The target is a bacterial CENP-V/GFA domain-containing protein, possibly a single domain of it.

Target sequence: MSCEFSGRCLCGAVEYACVSEPLFQANCHCDDCRRSGGGVFASLVFVSESGLTVNSGELHCFSHETDRGNTASKYFCPTCGSQLFTRNSANPGRRGIRVGTITDASWFQPRANVYAGRRLPSTPIDDEIKAFDKMPD

Starting minibinder sequence: QSEAEVDALLEQFKKENPAMFKEAEKDGKAKKFKKAFKKMARESKESPKAILDMGYAMMFHMLFFGKLPG

All structures and effects on binding described here were computed, not measured.

## Mutant 1

Binder Tyr56, in helix 4, was changed to Ser, and Lys67, in the following loop, to Phe. Neither had assignable contacts, since the starting design could not be placed reliably on the target. The mutant ranked higher and became the incumbent. Ser56 hydrogen-bonded to target Arg111, while Phe67 lay against target Arg68 and Pro136. Either may have helped settle the binder.

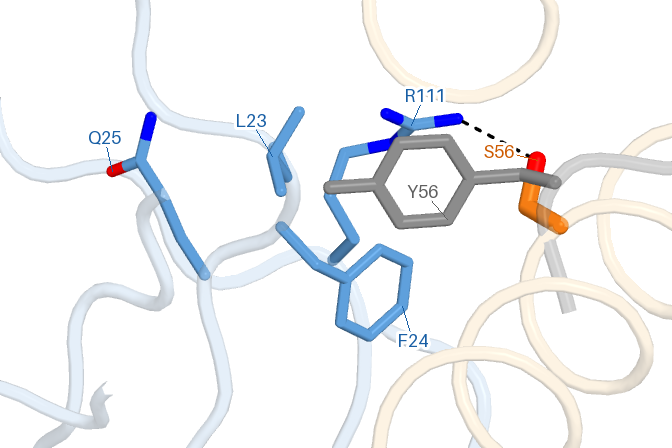
Tyr56 to Ser, with the old side chain in gray, the new in orange, and target Leu23, Phe24, Gln25 and Arg111 in blue. The close-ups each come from a single predicted structure, whose polar contacts are dashed; the text goes by what most predictions agree on, which may be fewer bonds.

## Mutant 2

The binder substitutions were Glu23 to Leu, Ala57 to Asn and Phe64 to Ala. Glu23, in helix 2, had touched target Leu23 and formed a salt bridge with Arg94. In helix 4, Ala57 had met target Phe132, and Phe64 target Leu23, Phe46 and Arg94. The combination was predicted to be very harmful, and no reliable pose remained. Losing a charge pair and an aromatic ring together probably removed too much support.

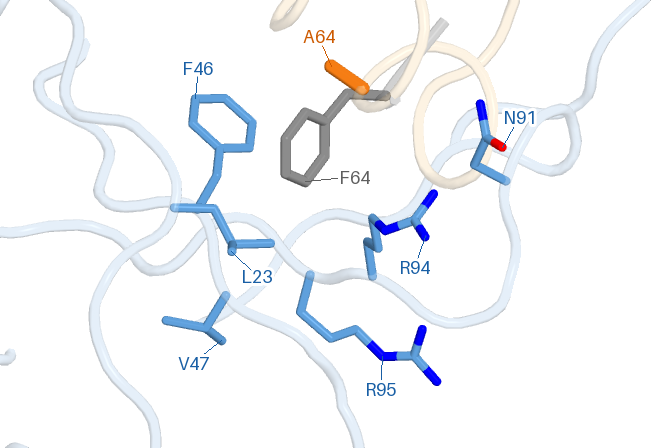
Phe64 to Ala, laid onto the earlier pose, near target Leu23, Phe46 and Arg94.

## Mutant 3

Binder Glu23, the partner of target Arg94, went to Pro, alongside Phe65 to Val and Pro69 to Glu in the loop. Phe65 had only grazed target Asn70, Asn88, Ala90 and Asn91, and Pro69 had rested on Pro136. This mutant ranked far lower and could not be placed with confidence. Proline cannot form the salt bridge and may also have distorted helix 2.

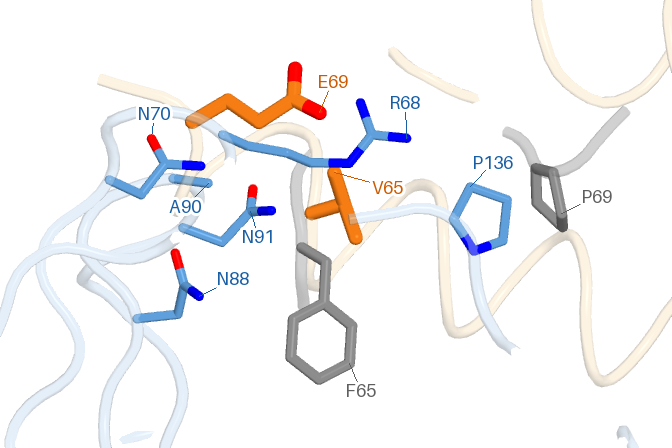
Pro69 to Glu and Phe65 to Val, laid onto the earlier pose, near target Arg68, Asn88, Asn91 and Pro136.

## Mutant 4

Binder Met62, whose backbone hydrogen-bonded to target Asn91, became Tyr. Phe64, seated on target Leu23, Phe46 and Arg94, became Leu. The pair was inferior by the score, and its position on the target was uncertain. Leucine is hydrophobic but lacks a broad, flat face, which may matter here, although Tyr62 could share the blame.

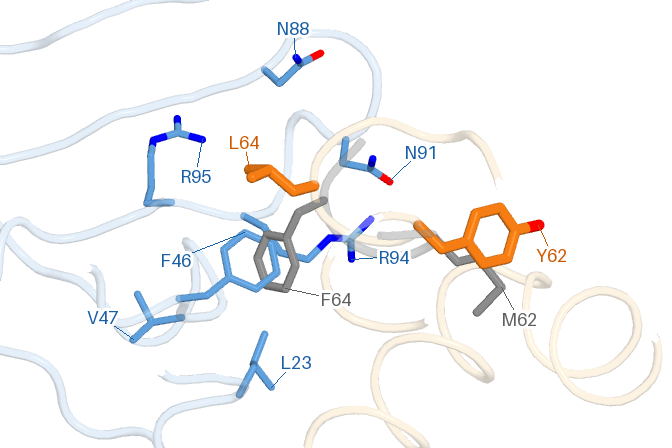
Phe64 to Leu and Met62 to Tyr, near target Phe46, Asn91 and Arg94.

## Mutant 5

This mutant combined Ala19 to Lys, where binder helix 2 touched target Glu21, with Phe64 to Glu, over target Leu23, Phe46 and Arg94. It was predicted to impair binding severely. No dependable pose emerged, even though each new charge had an opposite one nearby. Burying a carboxylate against leucine and phenylalanine was probably costly.

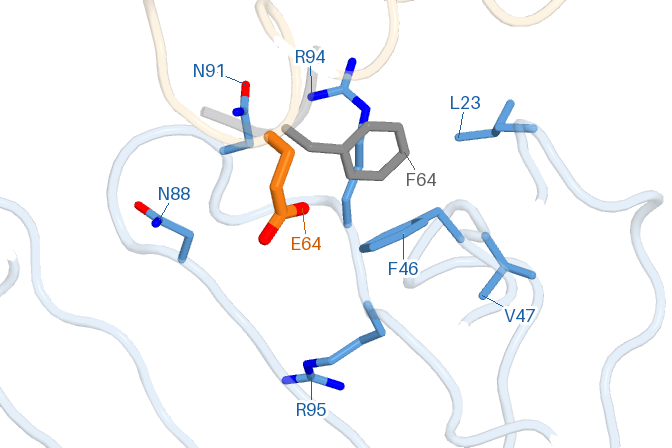
Phe64 to Glu, near target Leu23, Phe46 and Arg94.

## Mutant 6

Three binder residues changed: Ala19 to Met, Phe60 to Pro and Leu63 to Phe. Ala19 had touched target Glu21, and Phe60 target Phe24 and Phe46. Leu63 had leaned on target Arg94, its backbone hydrogen-bonding to that residue and Asn91. The mutant ranked much lower and lacked a credible pose. Pro60 is a likely culprit, removing aromatic packing while interrupting helix 4.

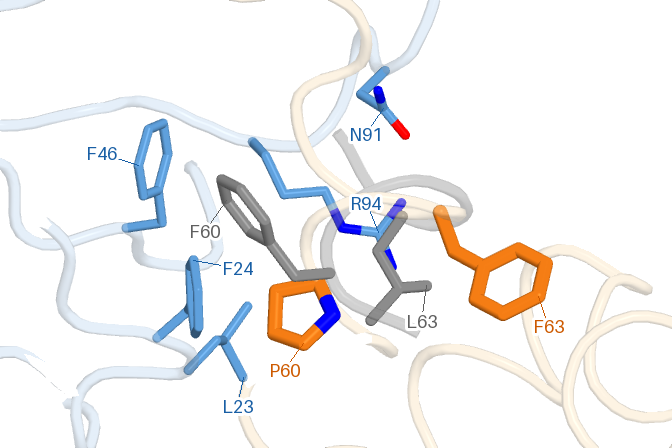
Leu63 to Phe and Phe60 to Pro, near target Phe24, Phe46 and Arg94.

## Mutant 7

Binder Ala57, against target Phe132, was changed to Ile, and loop Gly66, which only brushed target Ala90 and Asn91, to Asp. The pair was predicted to improve binding greatly, and both were carried forward in the new incumbent.

Ile57 reached target Phe24, Phe132, Met135 and Pro136, apparently filling hydrophobic space that alanine left open. Asp66 formed a salt bridge with target Arg68, hydrogen bonds with Thr66 and Asn70, and a backbone hydrogen bond with Asn88. The pose shifted, costing binder Ser56 its bond to target Arg111. Both substitutions suited their surroundings, and their contributions could not be separated.

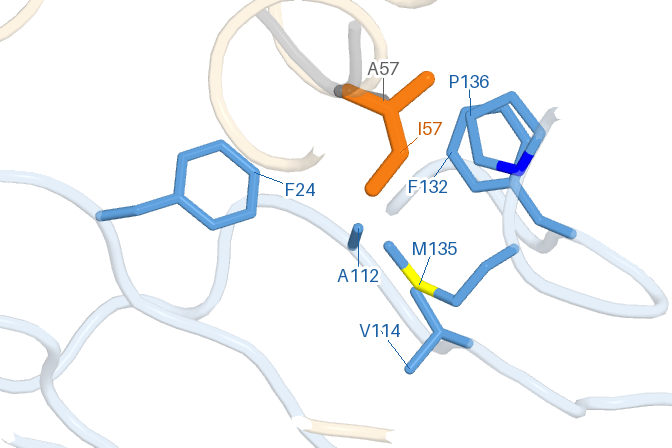
Ala57 to Ile, near target Phe24, Phe132, Met135 and Pro136.

## Mutant 8

Binder Asp53, in helix 4 against target Lys130, went to Ser. Phe67, now lying among target Phe46, Arg87, Asn88, Arg94 and Arg95, went to Leu. By the score, the result was far inferior. Ser53 hardly reached target Lys130, and Leu67 met only target Arg68. Binder Asp66 also lost target Thr66, suggesting that the ring had helped hold the loop in place.

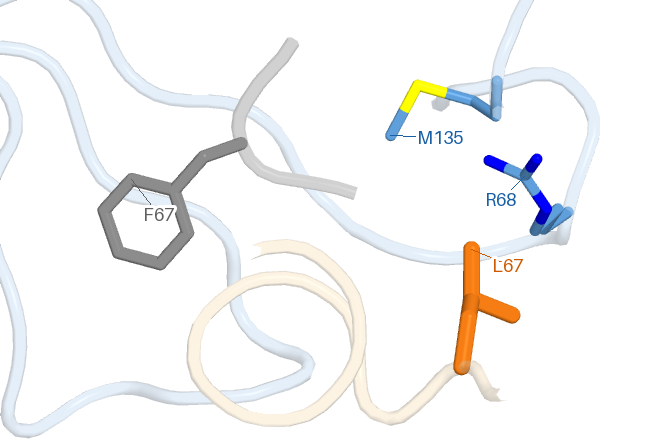
Phe67 to Leu, with the old binder laid onto the new pose, near target Arg68 and Met135.

## Mutant 9

The binder substitutions were Ile57 to Trp and Phe60 to Met. Both old residues had touched target Phe24 and Met135, with Ile57 also reaching Phe132 and Pro136, and Phe60 reaching Phe46. The mutant ranked far below the incumbent. Trp57 gained target Val114 and Lys134 but lost Phe24, while Met60 kept only Phe24. Extra bulk at 57 seemingly could not replace the ring at 60, and may itself have fitted poorly.

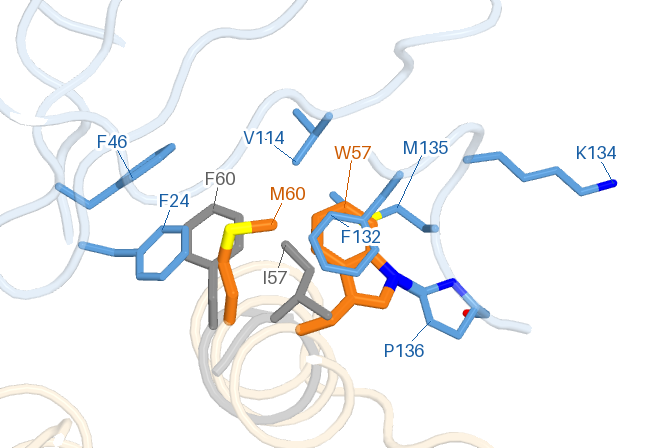
Ile57 to Trp and Phe60 to Met, near target Phe24, Phe46, Phe132 and Met135.

## Mutant 10

In binder helix 2, Met20 was changed to Glu and Asp27 to Ser. Met20 had packed against target Phe24, and Asp27 had formed a salt bridge with target Arg94. These substitutions were predicted to be strongly harmful, leaving no trustworthy pose. Placing a charge beside an aromatic ring while deleting an ion pair probably undermined this helix's hold.

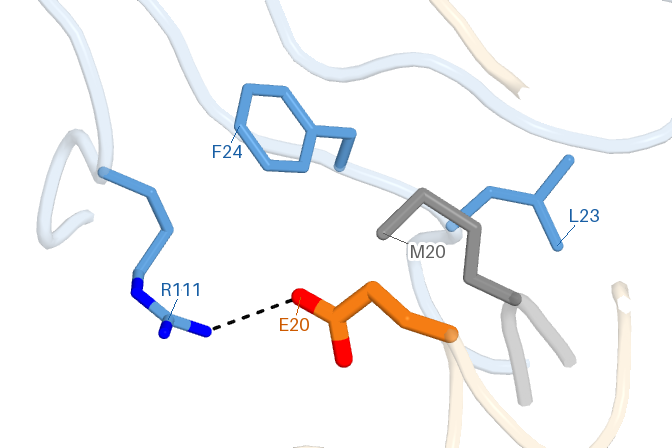
Met20 to Glu, near target Leu23, Phe24 and Arg111.

## Mutant 11

Binder Asp53, beside target Lys130, became Glu, and Phe67, in its site by target Phe46 and Arg87, became Tyr. The mutant ranked much lower. Glu53 found no lasting partner, and Tyr67 moved to target Arg68, as leucine had. The site may have no room for an added hydroxyl, so aromatic character alone may not be enough.

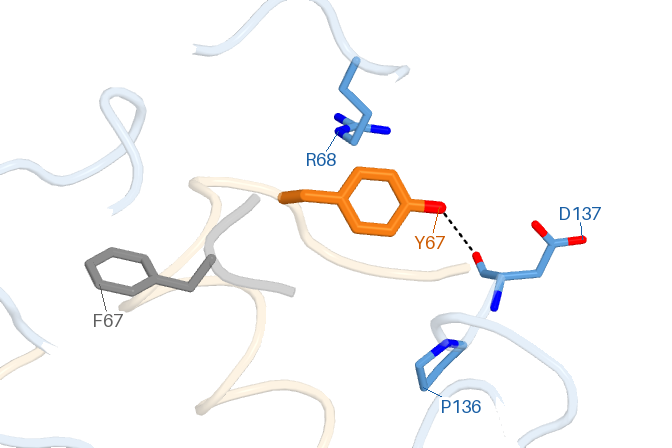
Phe67 to Tyr, with the old binder laid onto the new pose, near target Arg68, Pro136 and Asp137.

## Mutant 12

This binder carried Glu23 to Ala, Phe64 to Ile and Phe67 to Leu. All three old residues had contacted target Arg94, Glu23 through a salt bridge, and both rings had touched target Phe46. The set was predicted to impair binding. In a shifted pose, Ala23 made only faint contact, Ile64 lost target Leu23 and Val47, and Leu67 again moved to target Arg68. The smaller side chains apparently covered this surface less well.

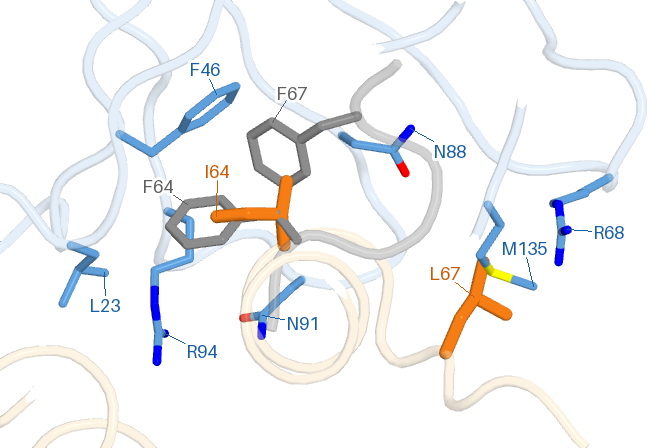
Phe64 to Ile and Phe67 to Leu, near target Leu23, Phe46, Arg68 and Arg94.

## Mutant 13

Binder Leu63, against target Arg94, went to Ile, and loop Leu68 to Met. Leu68 had touched target Cys28, Phe46 and Met135, with a backbone hydrogen bond to Tyr115. The mutant ranked lower. Met68 kept those contacts and added packing with target Leu44 and Tyr115, while the backbone bond at 63 switched from target Arg94 to Asn91. The contacts do not readily explain the decline.

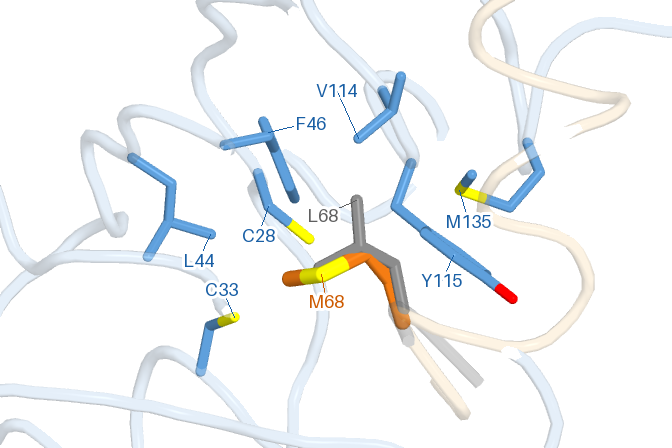
Leu68 to Met, near target Cys28, Leu44, Phe46, Tyr115 and Met135.

## Mutant 14

The binder substitutions were Ser2 to Asp, His61 to Ala and Leu68 to Phe. Ser2 had no persistent target contact, His61 in helix 4 had touched target Met135 and Pro136, and Leu68 had sat by target Cys28, Phe46 and Met135. The mutant was superior by the score and became the incumbent with all three.

Phe68 extended the packing to target Cys30, Cys33, Leu44, Val114 and Tyr115, although the backbone bond to Tyr115 was lost. Ala61 kept target Pro136, and Asp2 stayed off the interface. Binder Asp53 and Ser56 both engaged target Arg111. Fuller occupation of the hydrophobic pocket by Phe68 is a plausible cause, but it was not tested alone.

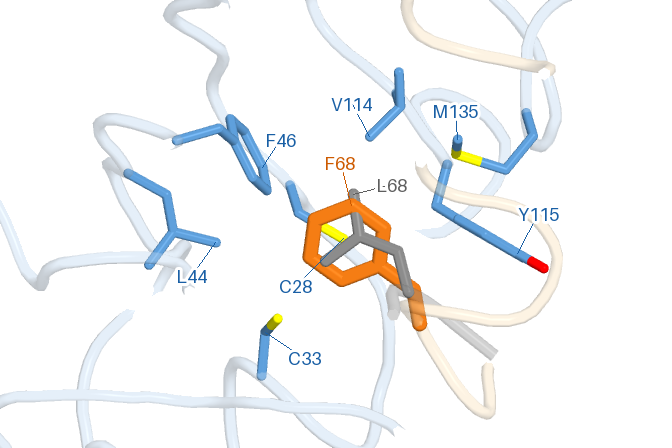
Leu68 to Phe, near target Cys28, Cys33, Leu44, Phe46, Val114 and Tyr115.

## Mutant 15

Binder Glu23 was changed to Lys, Lys26 to Asp and Phe60 to Thr. Glu23 had paired with target Arg94, Lys26 in helix 2 had skimmed target Ser48, and Phe60 had covered target Phe24, Phe46 and Met135. The combination was predicted to be highly harmful, and the pose became unreliable. Lys23 probably repelled the arginine, while threonine would leave the hydrophobic patch poorly covered.

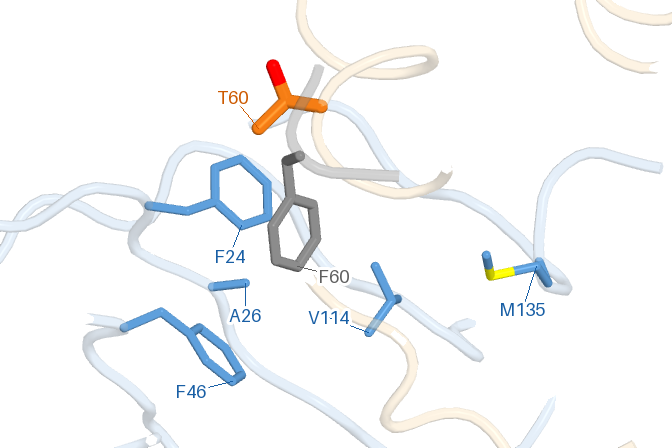
Phe60 to Thr, near target Phe24, Phe46 and Met135.

## Mutant 16

The same binder positions, facing target Arg94, Ser48 and the Phe24 patch respectively, received Glu23 to Asp, Lys26 to Arg and Phe60 to Glu. This mutant ranked far lower and bound in a different modelled pose. Asp23 kept the salt bridge, and Arg26 made no stable contact. Glu60 paired with target Arg111 but lost Phe46 and Met135, suggesting that an ion pair was a poor trade for aromatic packing.

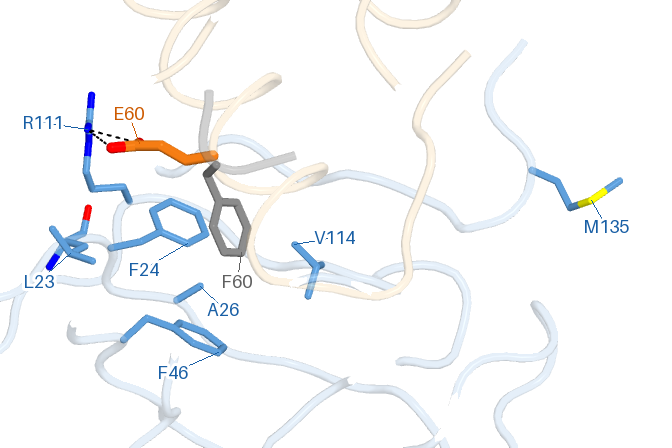
Phe60 to Glu, near target Phe24, Phe46, Arg111 and Met135.

## Mutant 17

Binder Glu16, in helix 1 and without regular target contact, became Lys, together with Phe67 to Leu and Pro69 to Asn. Phe67 had touched target Phe46, Thr86 and Arg87, and Pro69 target Asp32, His64 and Thr66. The mutant was markedly inferior by the score. Lys16 found no partner, Leu67 kept only target Phe46, and Asn69 only target Thr66. Binder Gly70 lost its backbone hydrogen bond to target Asp31, perhaps because the tail loosened without proline.

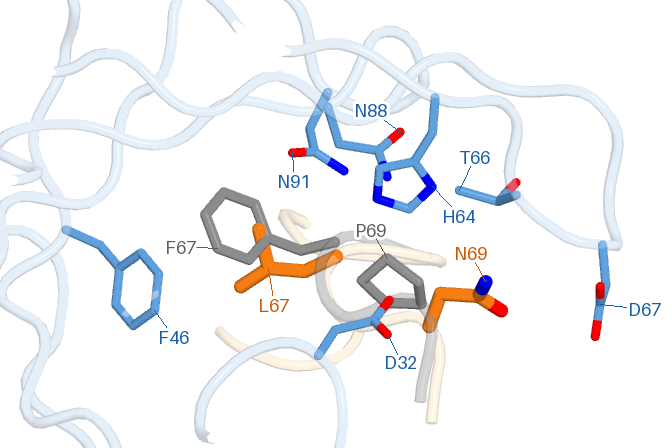
Phe67 to Leu and Pro69 to Asn, near target Asp32, Phe46, His64 and Thr66.

## Mutant 18

Three binder positions returned to their starting residues: Ser56 to Tyr, Ile57 to Ala and Asp66 to Gly. Ser56 had hydrogen-bonded to target Arg111, Ile57 had touched target Phe24, Lys130, Phe132 and Pro136, and Asp66 had bonded to target Thr66, Arg68, Asn70 and Asn88. The reversal was predicted to impair binding substantially. Tyr56 packed against target Phe24 and Arg111 and hydrogen-bonded to the Gln25 backbone. However, Ala57 lost target Phe24 and Lys130, and Gly66 lost the entire polar network, which probably outweighed those gains.

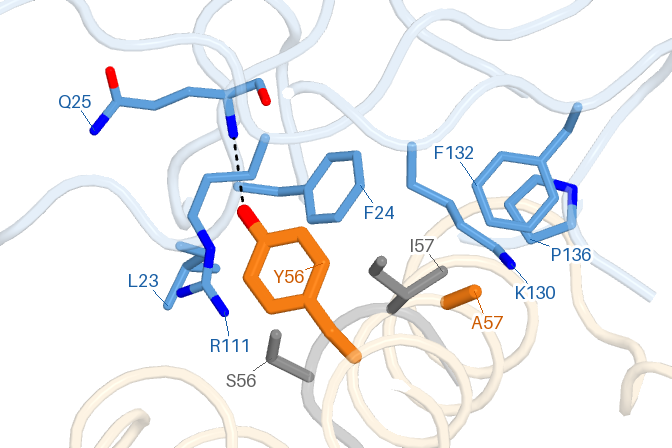
Ile57 to Ala and Ser56 to Tyr, near target Phe24, Gln25, Arg111 and Phe132.

## Final design

Mutant 14 was the best overall, ranking far higher than the start, with a confidently predicted interface. It carried Ser2 to Asp, Tyr56 to Ser, Ala57 to Ile, His61 to Ala, Gly66 to Asp, Lys67 to Phe and Leu68 to Phe.

Final sequence: QDEAEVDALLEQFKKENPAMFKEAEKDGKAKKFKKAFKKMARESKESPKAILDMGSIMMFAMLFFDFFPG

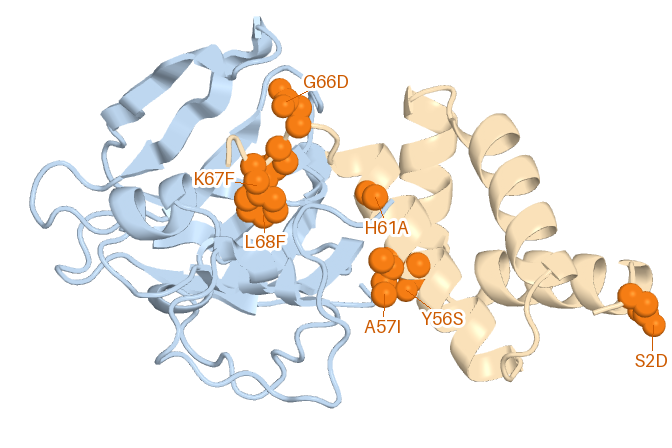
The final complex, with the target in pale blue, the binder in pale orange and side chains that differ from the start as orange spheres.

## What the target wants

The predictions favor a hydrophobic face on binder helix 4 and the following loop, though no substitution was tested alone. Phenylalanines at 60, 64, 67 and 68 surround target Phe46, with Phe68 also filling the pocket by target Cys28, Leu44 and Tyr115. A medium-sized hydrophobic residue, Ile, suits position 57 between target Phe24 and Phe132, and binder Met20 covers target Leu23 and Phe24.

Around this core, the models favor acidic binder residues facing target arginines: Glu23 and Asp27 at Arg94, Asp53 at Arg111, and Asp66 at Arg68 and its polar neighbors. Binder Ser56 adds a hydrogen bond, and Pro69 appears to steady the tail.

The predictions argue against smaller or charged replacements for the phenylalanines, Tyr at 67, proline within the contacting helices, and removal or reversal of the charges facing the arginines.